User: The target is a bacterial DUF2147 domain-containing protein.

Target sequence: MSVVATMPALGAGAGNIVGKWKTIDDETGEPKSIVAIYEQNGKYFGRVESLFRTPDQDQDPVCDQCAEDDPRRNQKVRGMEIIQNMAFTGERWEGGTILDPANGKIYKCEIWLENGDLKVRGYIFFLFRTQTWYQES

Starting nanobody: QVQLVESGGGLVQAGGTLKLSCAASGSSSEIAPMAWYRQAPGKQRELVASIRQDGITDYADSVKGRFTISKDNAENTLYLRMNSLKPEDTAVYYCKAIAMRNWAPRFYWGQGTQVTVSS

In silico complex, binder last:
Amino acid sequence: MSVVATMPALGAGAGNIVGKWKTIDDETGEPKSIVAIYEQNGKYFGRVESLFRTPDQDQDPVCDQCAEDDPRRNQKVRGMEIIQNMAFTGERWEGGTILDPANGKIYKCEIWLENGDLKVRGYIFFLFRTQTWYQES
Amino acid sequence: QVQLVESGGGLVQAGGTLKLSCAASGSSSEIAPMAWYRQAPGKQRELVASIRQDGITDYADSVKGRFTISKDNAENTLYLRMNSLKPEDTAVYYCKAIAMRNWAPRFYWGQGTQVTVSS
């Protein structure tokens, strides 16, 4: 006799943003990076795993535009934790931030899944931009 | 790269109506907010009306109740319907857009369209 009373173990979006995601540069339309999203203590984080750089670009950039009090200032972008403290709220991951290491700006962040793609929205006040990141296989 | 092209300006008698258009090209679906500015001869460029991504509008006091800003998101076109025009509305009207690129705001201006209101 199988007695499976309930199976609410997985929400539609819980834990399924964990993995590697290919990001796209809004200006060029080309791949920009691979970001690994991981969970620690009920919060979600994202680390730049690798960068897609053309031969004429800096192959090992640092965040030299990060704020003076940001511990990521002058640290290598490869390996940097750019998504911090995202919390799942039942539909979306929110309450955390995303850093753009190219300009040193930190944005309030919302993340959700759409048809297997990762939607990543950054805010300054009421201005926002939603990027689509693609699952890296 | 976003390009903004205004049209619809011209000469009109006081009390008349004009509809300005600003076509945005080369943009993603998230070009917003957008706004209309104007600059009369010898004056500083001033905000006329704005519309946010969420559709919230705002107007300069001098045009409230006479001008209506709207946006067609499918065509990426901003409009300004100007009713009850006054000679004081004579100016070059400019379209402005703010687009986020890699979450950095970028500001774009059109070339302007002349509106002349005769008394």
């Amino acid at each position: 006799m199988s007695v499976v009373a309930t199976m609410p173990a997985l929400g539609a979006g819980a834990g399924n943003i964990v993995g590697k995601w290919k990001t796209i540069d809004d200006e060029t339309g080309e791949p920009k990076s691979i970001v690994a999203i991981y969970e620690q203590n009920g919060k979600y984080f994202g680390r730049v795993e690798s960068l897609f750089r053309t031969p004429d670009q800096d192959q090992d950039p640092v965040c030299d535009q990060c704020a003076e009090d940001d511990p990521r200032r002058n640290q290598k972008v490869r390996g940097m934790e750019i998504i911090q403290n995202m919390a799942f709220t039942g539909e979306r991951w929110e309450g955390g931030t995303i850093l753009d290491p190219a300009n040193g700006k930190i944005y309030k962040c919302e993340i959700w899944l759409e048809n297997g793609d990762l939607k990543v929205r950054g805010y300054i006040f009421f201005l926002f931009r939603t990027q689509t990141w693609y699952q890296e296989s | 790269q976003v390009q903004l092209v205004e049209s619809g300006g011209g000469l009109v008698q006081a009390g008349g109506t004009l509809k300005l258009s600003c076509a945005a090209s080369g943009s993603s679906s998230e070009i917003a907010p957008m706004a209309w500015y104007r600059q009369a001869p010898g004056k500083q460029r001033e905000l006329v009306a704005s519309i946010r991504q969420d559709g919230i509008t705002d107007y300069a006091d001098s045009v409230k109740g006479r001008f209506t800003i709207s946006k067609d998101n499918a065509e990426n076109t901003l409009y300004l319907r100007m009713n009850s025009l006054k000679p004081e509305d004579t100016a070059v009207y400019y379209c402005k857009a703010i687009a986020m690129r890699n979450w950095a705001p970028r500001f774009y201006w059109g070339q302007g369209t002349q509106v002349t209101v005769s008394s």

Advisor: All structures and binding outcomes here are computed predictions, not measurements.

User: The first step is Q53K+W103Q in the binder. What happens?

Advisor: Q53 contacts target F128, while W103 sits among target I98, Y107, V120, G122, R129 and Q131. Predicted affinity is lower, and the binder has no reliable placement. Losing the large ring may leave that pocket underfilled, though either edit could be responsible.

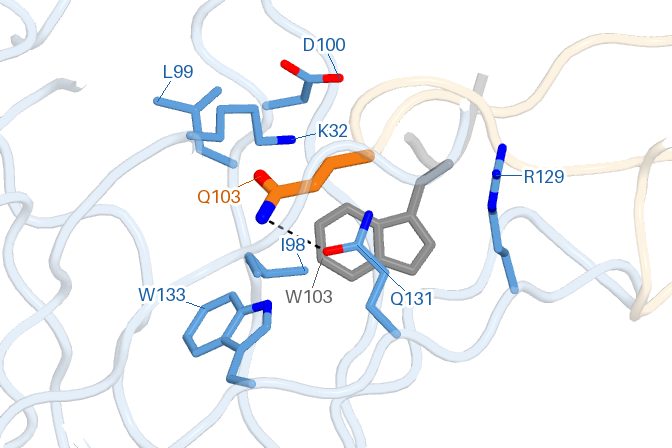
W103Q near target I98, R129 and Q131, with the old side chain gray, the new one orange and target residues blue. The close-ups each come from a single predicted structure, whose polar contacts are dashed; the text goes by what most predictions agree on, which may be fewer bonds.

User: What about E30N+P105E?

Advisor: E30 touches target F128, salt-bridges to R129 and hydrogen-bonds to T130; binder P105 has no steady partner. This pair lowers predicted affinity and leaves the docking uncertain, so contacts cannot explain why.

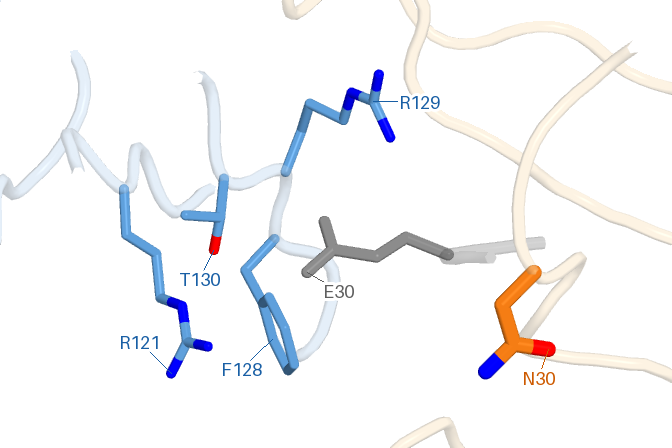
E30N beside target F128, R129 and T130.

User: And E30S+R106E?

Advisor: Both old residues form salt bridges, to target R129 and E27 respectively. Predicted affinity is about the same. S30 only grazes R129, and E106 faces E27's like charge, suggesting neither bridge is essential. The start remains the best design so far.

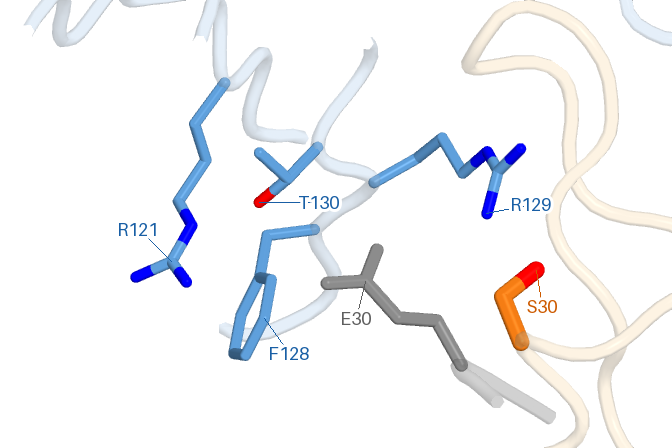
E30S with target F128, R129 and T130.

User: How does I98N+A104L fare?

Advisor: Binder I98 rests against target L127, and A104 brushes target N103. Predicted affinity drops, with no dependable pose. A polar amide may suit L127 poorly, or the added leucine may crowd the interface.

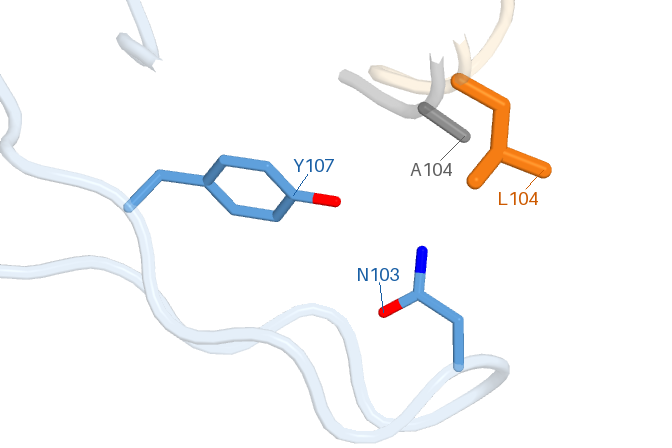
A104L near target N103 and Y107.

User: What does R52I+R101F do?

Advisor: R52 lies against target F126, and R101 against target E27. Predicted affinity holds level, so neither edit is kept. I52 still meets F126, while F101 touches target D26 and E27. These arginines may supply packing more than charge.

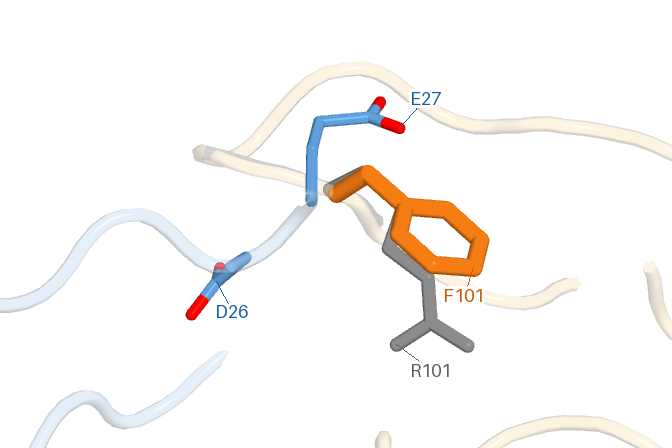
R101F beside target D26 and E27.

User: And E30G+Q53Y?

Advisor: E30 engages target F128, R129 and T130, and Q53 hydrogen-bonds to F128's backbone. The result is lower predicted affinity and an unresolved binding mode. Changing two contacts with one target strand might loosen the hold there.

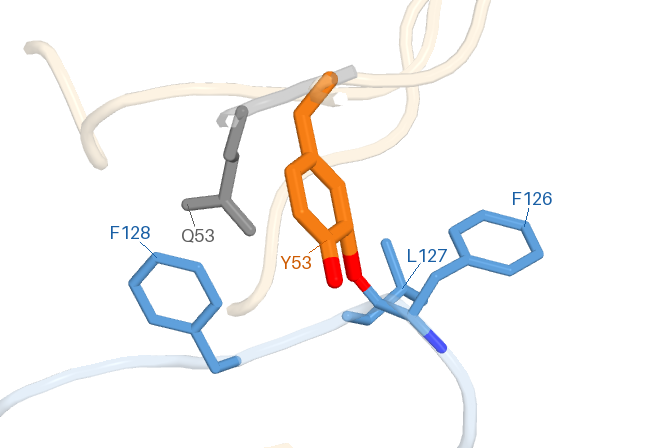
Q53Y near target F126, L127 and F128.

User: What comes of P33A+W103F?

Advisor: P33 leans on target L127, and W103 fills the pocket beside target Y107. Predicted affinity is much higher, making this the best design so far. A33 only skims L127. F103 retains target I98, Y107, G122, R129 and Q131 without tryptophan's hydrogen bonds, and binder P105 now reaches target I124. A smaller ring may seat CDR3 better, but neither edit is isolated.

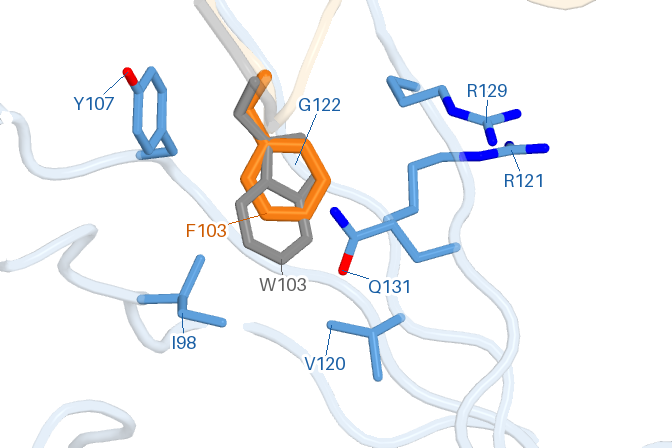
W103F among target I98, Y107, G122, R129 and Q131.

User: From there, S29D+R52E?

Advisor: S29 lightly touches target R129, and R52 meets target F126. Predicted affinity falls sharply, and no convincing complex emerges. A carboxylate may be a poor neighbor for that aromatic ring, although S29D could contribute.

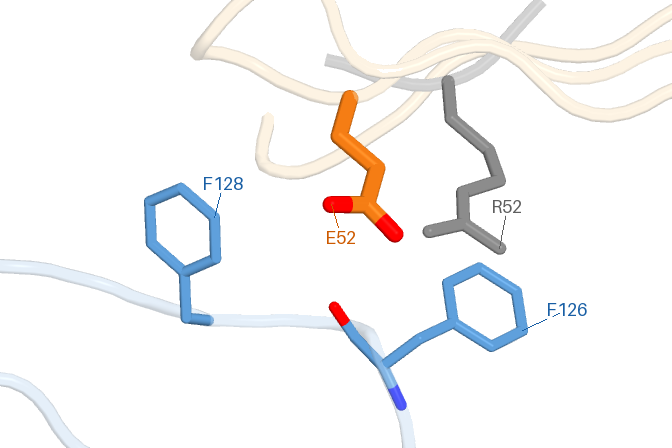
R52E beside target F126 and F128.

User: How about N102D+P105T?

Advisor: N102 hydrogen-bonds to target D25, D26 and Q131; P105 contacts target I124. Predicted affinity is far lower, with the pose in doubt. Aspartate cannot donate the amide's hydrogen bonds and is probably repelled by this acidic loop, though threonine may also matter.

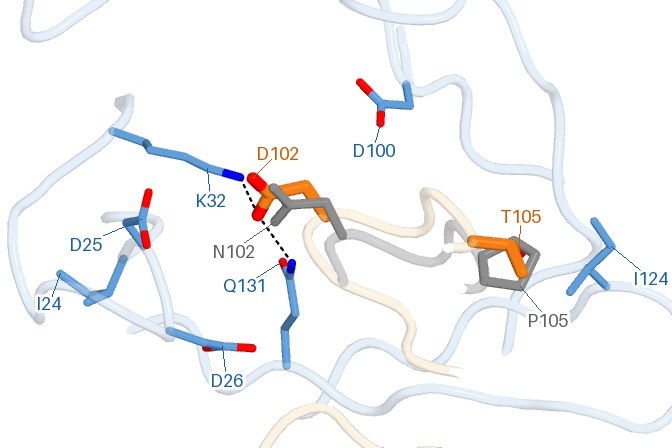
N102D+P105T with target D25, D26, I124 and Q131.

User: And R52N+Q53N?

Advisor: These CDR2 residues rest on target F126 and F128 respectively. There is a large loss of predicted affinity, and the binder's placement is unclear. Two short polar side chains may cover those rings poorly.

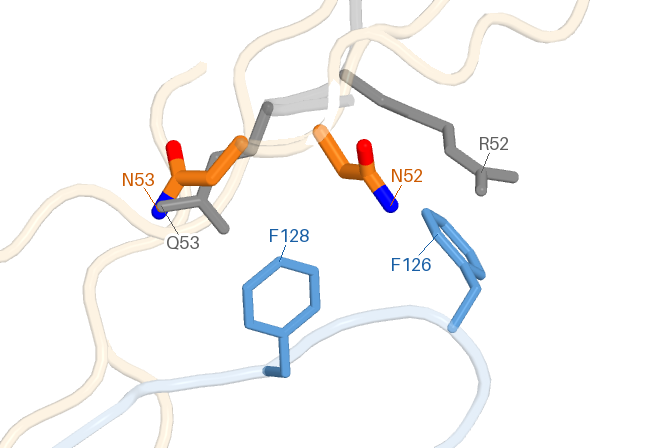
R52N+Q53N near target F126 and F128.

User: What happens with I98V+R101P+R106K?

Advisor: Binder I98 contacts target L127, while R101 touches target E27 and R106 salt-bridges to it. Predicted affinity rises, and all three edits carry forward. P101 and K106 preserve those E27 interactions, V98 scarcely reaches L127, and binder M100 loses target R129. The contacts don't explain the gain; proline might stiffen the loop in a useful shape.

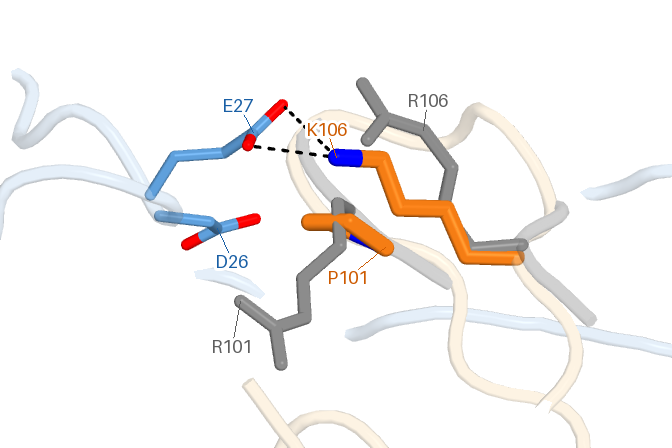
R101P+R106K beside target D26 and E27.

User: What about M100R+F103W?

Advisor: M100 lies across target I124, L127 and F128, and F103 occupies the pocket by target Y107. Predicted affinity is much lower, without a trustworthy pose. Since tryptophan fits in the starting design, placing arginine's charge on a hydrophobic patch is a plausible part of the cost.

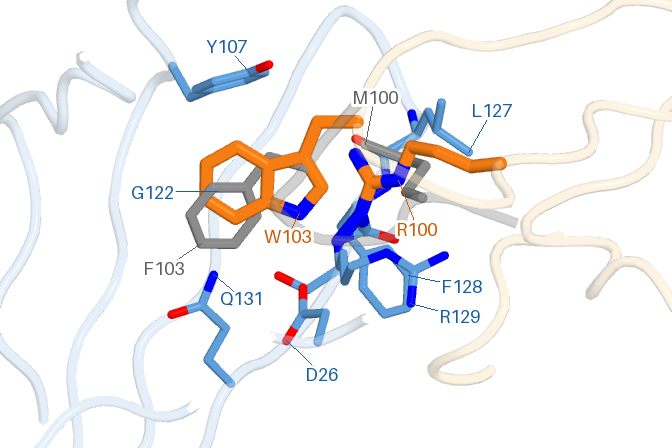
M100R+F103W among target Y107, L127, F128 and R129.

User: And D54G+P105L?

Advisor: D54 grazes target F128, and P105 sits against target I124. Predicted affinity hardly moves, so the best design so far stands. G54 has no lasting contact, while L105 keeps I124. Binder R52 gains target L127 and Q53 a hydrogen bond to F128's backbone, without net benefit. Both edited positions seem tolerant.

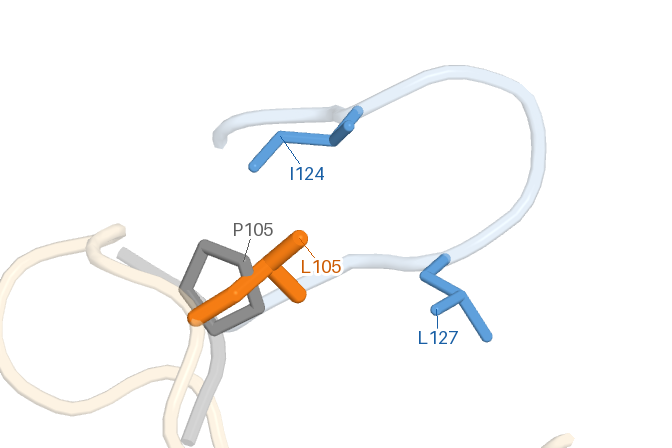
P105L near target I124 and L127.

User: How does N102K+F103H turn out?

Advisor: N102 bonds to target D25, D26 and Q131, while F103 nestles against target I98 and Y107. Predicted affinity declines steeply, and the new contacts are uncertain. Despite its complementary charge, lysine may be too long, and histidine may be too polar for the pocket.

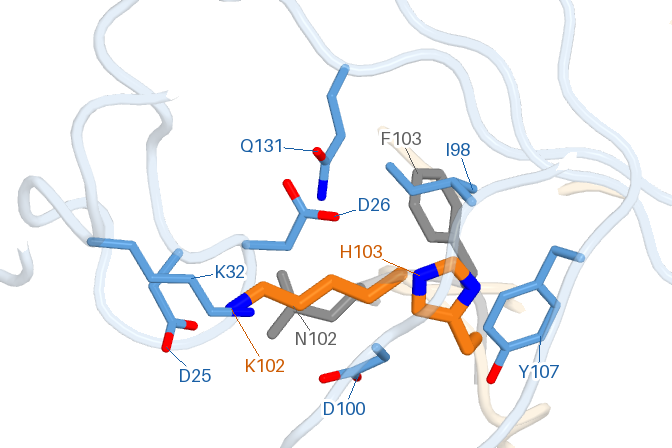
N102K+F103H laid onto the earlier design's pose, with target D25, D26, I98 and Y107.

User: What does E30L+D58N give?

Advisor: By now E30 only brushes target R129, and binder D58 has no steady target contact. Higher predicted affinity makes this the best design so far. L30 packs against target D26 and R129, N58 still lacks a partner, and binder P105 loses target I124. Leucine may help by adding contact without negative charge near D26, but an indirect effect of D58N remains possible.

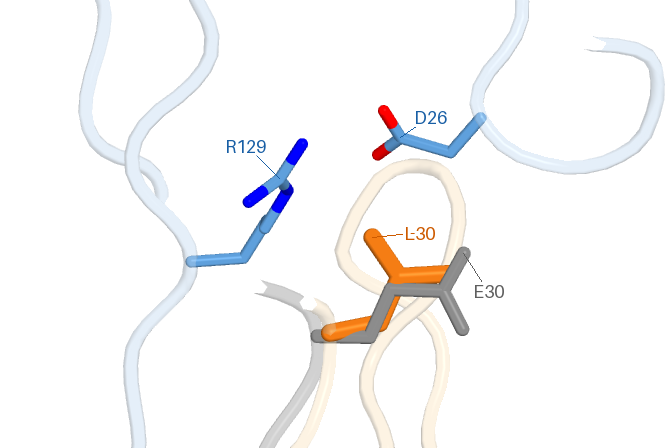
E30L beside target D26 and R129.

User: And R52H+N102A+F103I?

Advisor: R52 touches target F126, N102 bonds to the target's acidic loop, and F103 fills its pocket. Predicted affinity ends up far lower, with no settled docking. Losing both the amide and the aromatic ring probably weakens CDR3's hold, though the three effects cannot be separated.

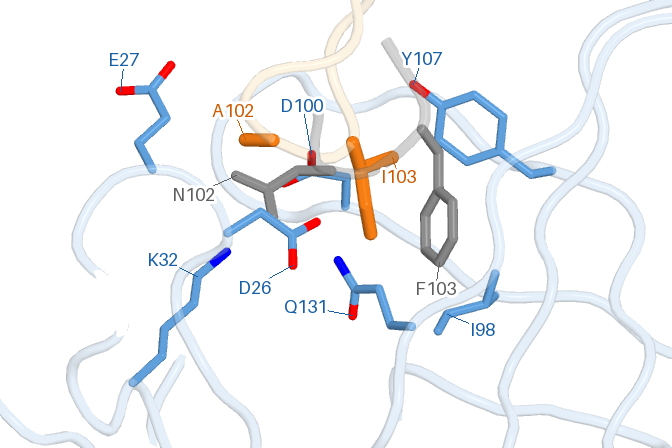
N102A+F103I with target D26, I98, Y107 and Q131.

User: What about R52Y+Q53N?

Advisor: R52 meets target F126, and Q53 meets target F128. Predicted affinity goes down. Both contacts persist, Y52 adds target L127, and binder P105 regains target I124, but binder A32 loses L127. Tyrosine may displace useful packing, although the contacts offer no clear explanation.

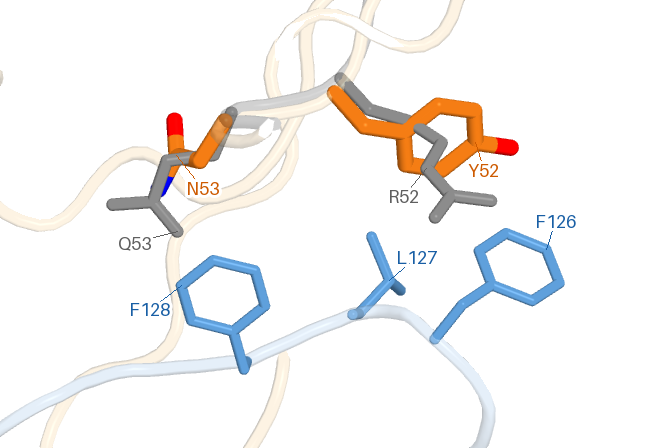
R52Y+Q53N beside target F126, L127 and F128.

User: And L30Y+N102H?

Advisor: L30 lies against target D26 and R129; N102 hydrogen-bonds to target D25, D26 and Q131. This step gives much lower predicted affinity. Y30 keeps both partners and adds a hydrogen bond to D26's backbone. H102 touches the acidic loop and retains its own backbone bond to D26, but loses the other hydrogen bonds, which likely accounts for some of the decline.

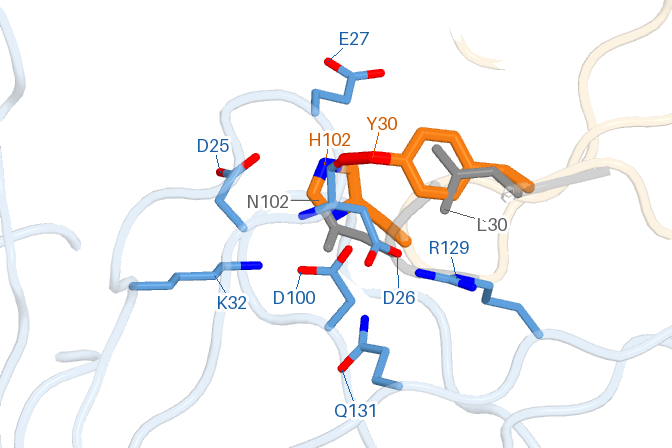
L30Y+N102H among target D25, D26, R129 and Q131.

User: Which design is best overall, and what does this target want?

Advisor: The best carries E30L+P33A+D58N+I98V+R101P+W103F+R106K, with a confidently modelled interface and much higher predicted affinity than the start.

Its sequence: QVQLVESGGGLVQAGGTLKLSCAASGSSSLIAAMAWYRQAPGKQRELVASIRQDGITNYADSVKGRFTISKDNAENTLYLRMNSLKPEDTAVYYCKAVAMPNFAPKFYWGQGTQVTVSS

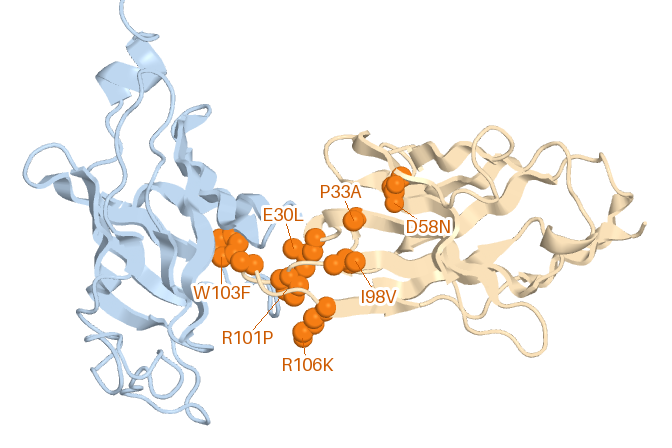
The whole final complex, with the target pale blue, the binder pale orange and side chains that differ from the start as orange spheres.

The predictions favor a CDR3 core of hydrophobic M100 across target I124, L127 and F128, the neutral amide of N102 bonding to target D25, D26 and Q131, and the nonpolar ring of F103 beside target I98 and Y107. Every replacement of that trio comes with much lower predicted affinity, though always alongside another edit.

Around this core, they favor binder L30 against target D26 and R129, small A32 on target L127, and P101 and K106 beside target E27, where the salt bridge appears dispensable. Binder position 52 suits arginine or isoleucine, whose aliphatic carbons can cover target F126, with Q53 retained on target F128.

They argue against charge at binder positions 100 and 102, polar residues at 103, and acidic or short polar residues at 52.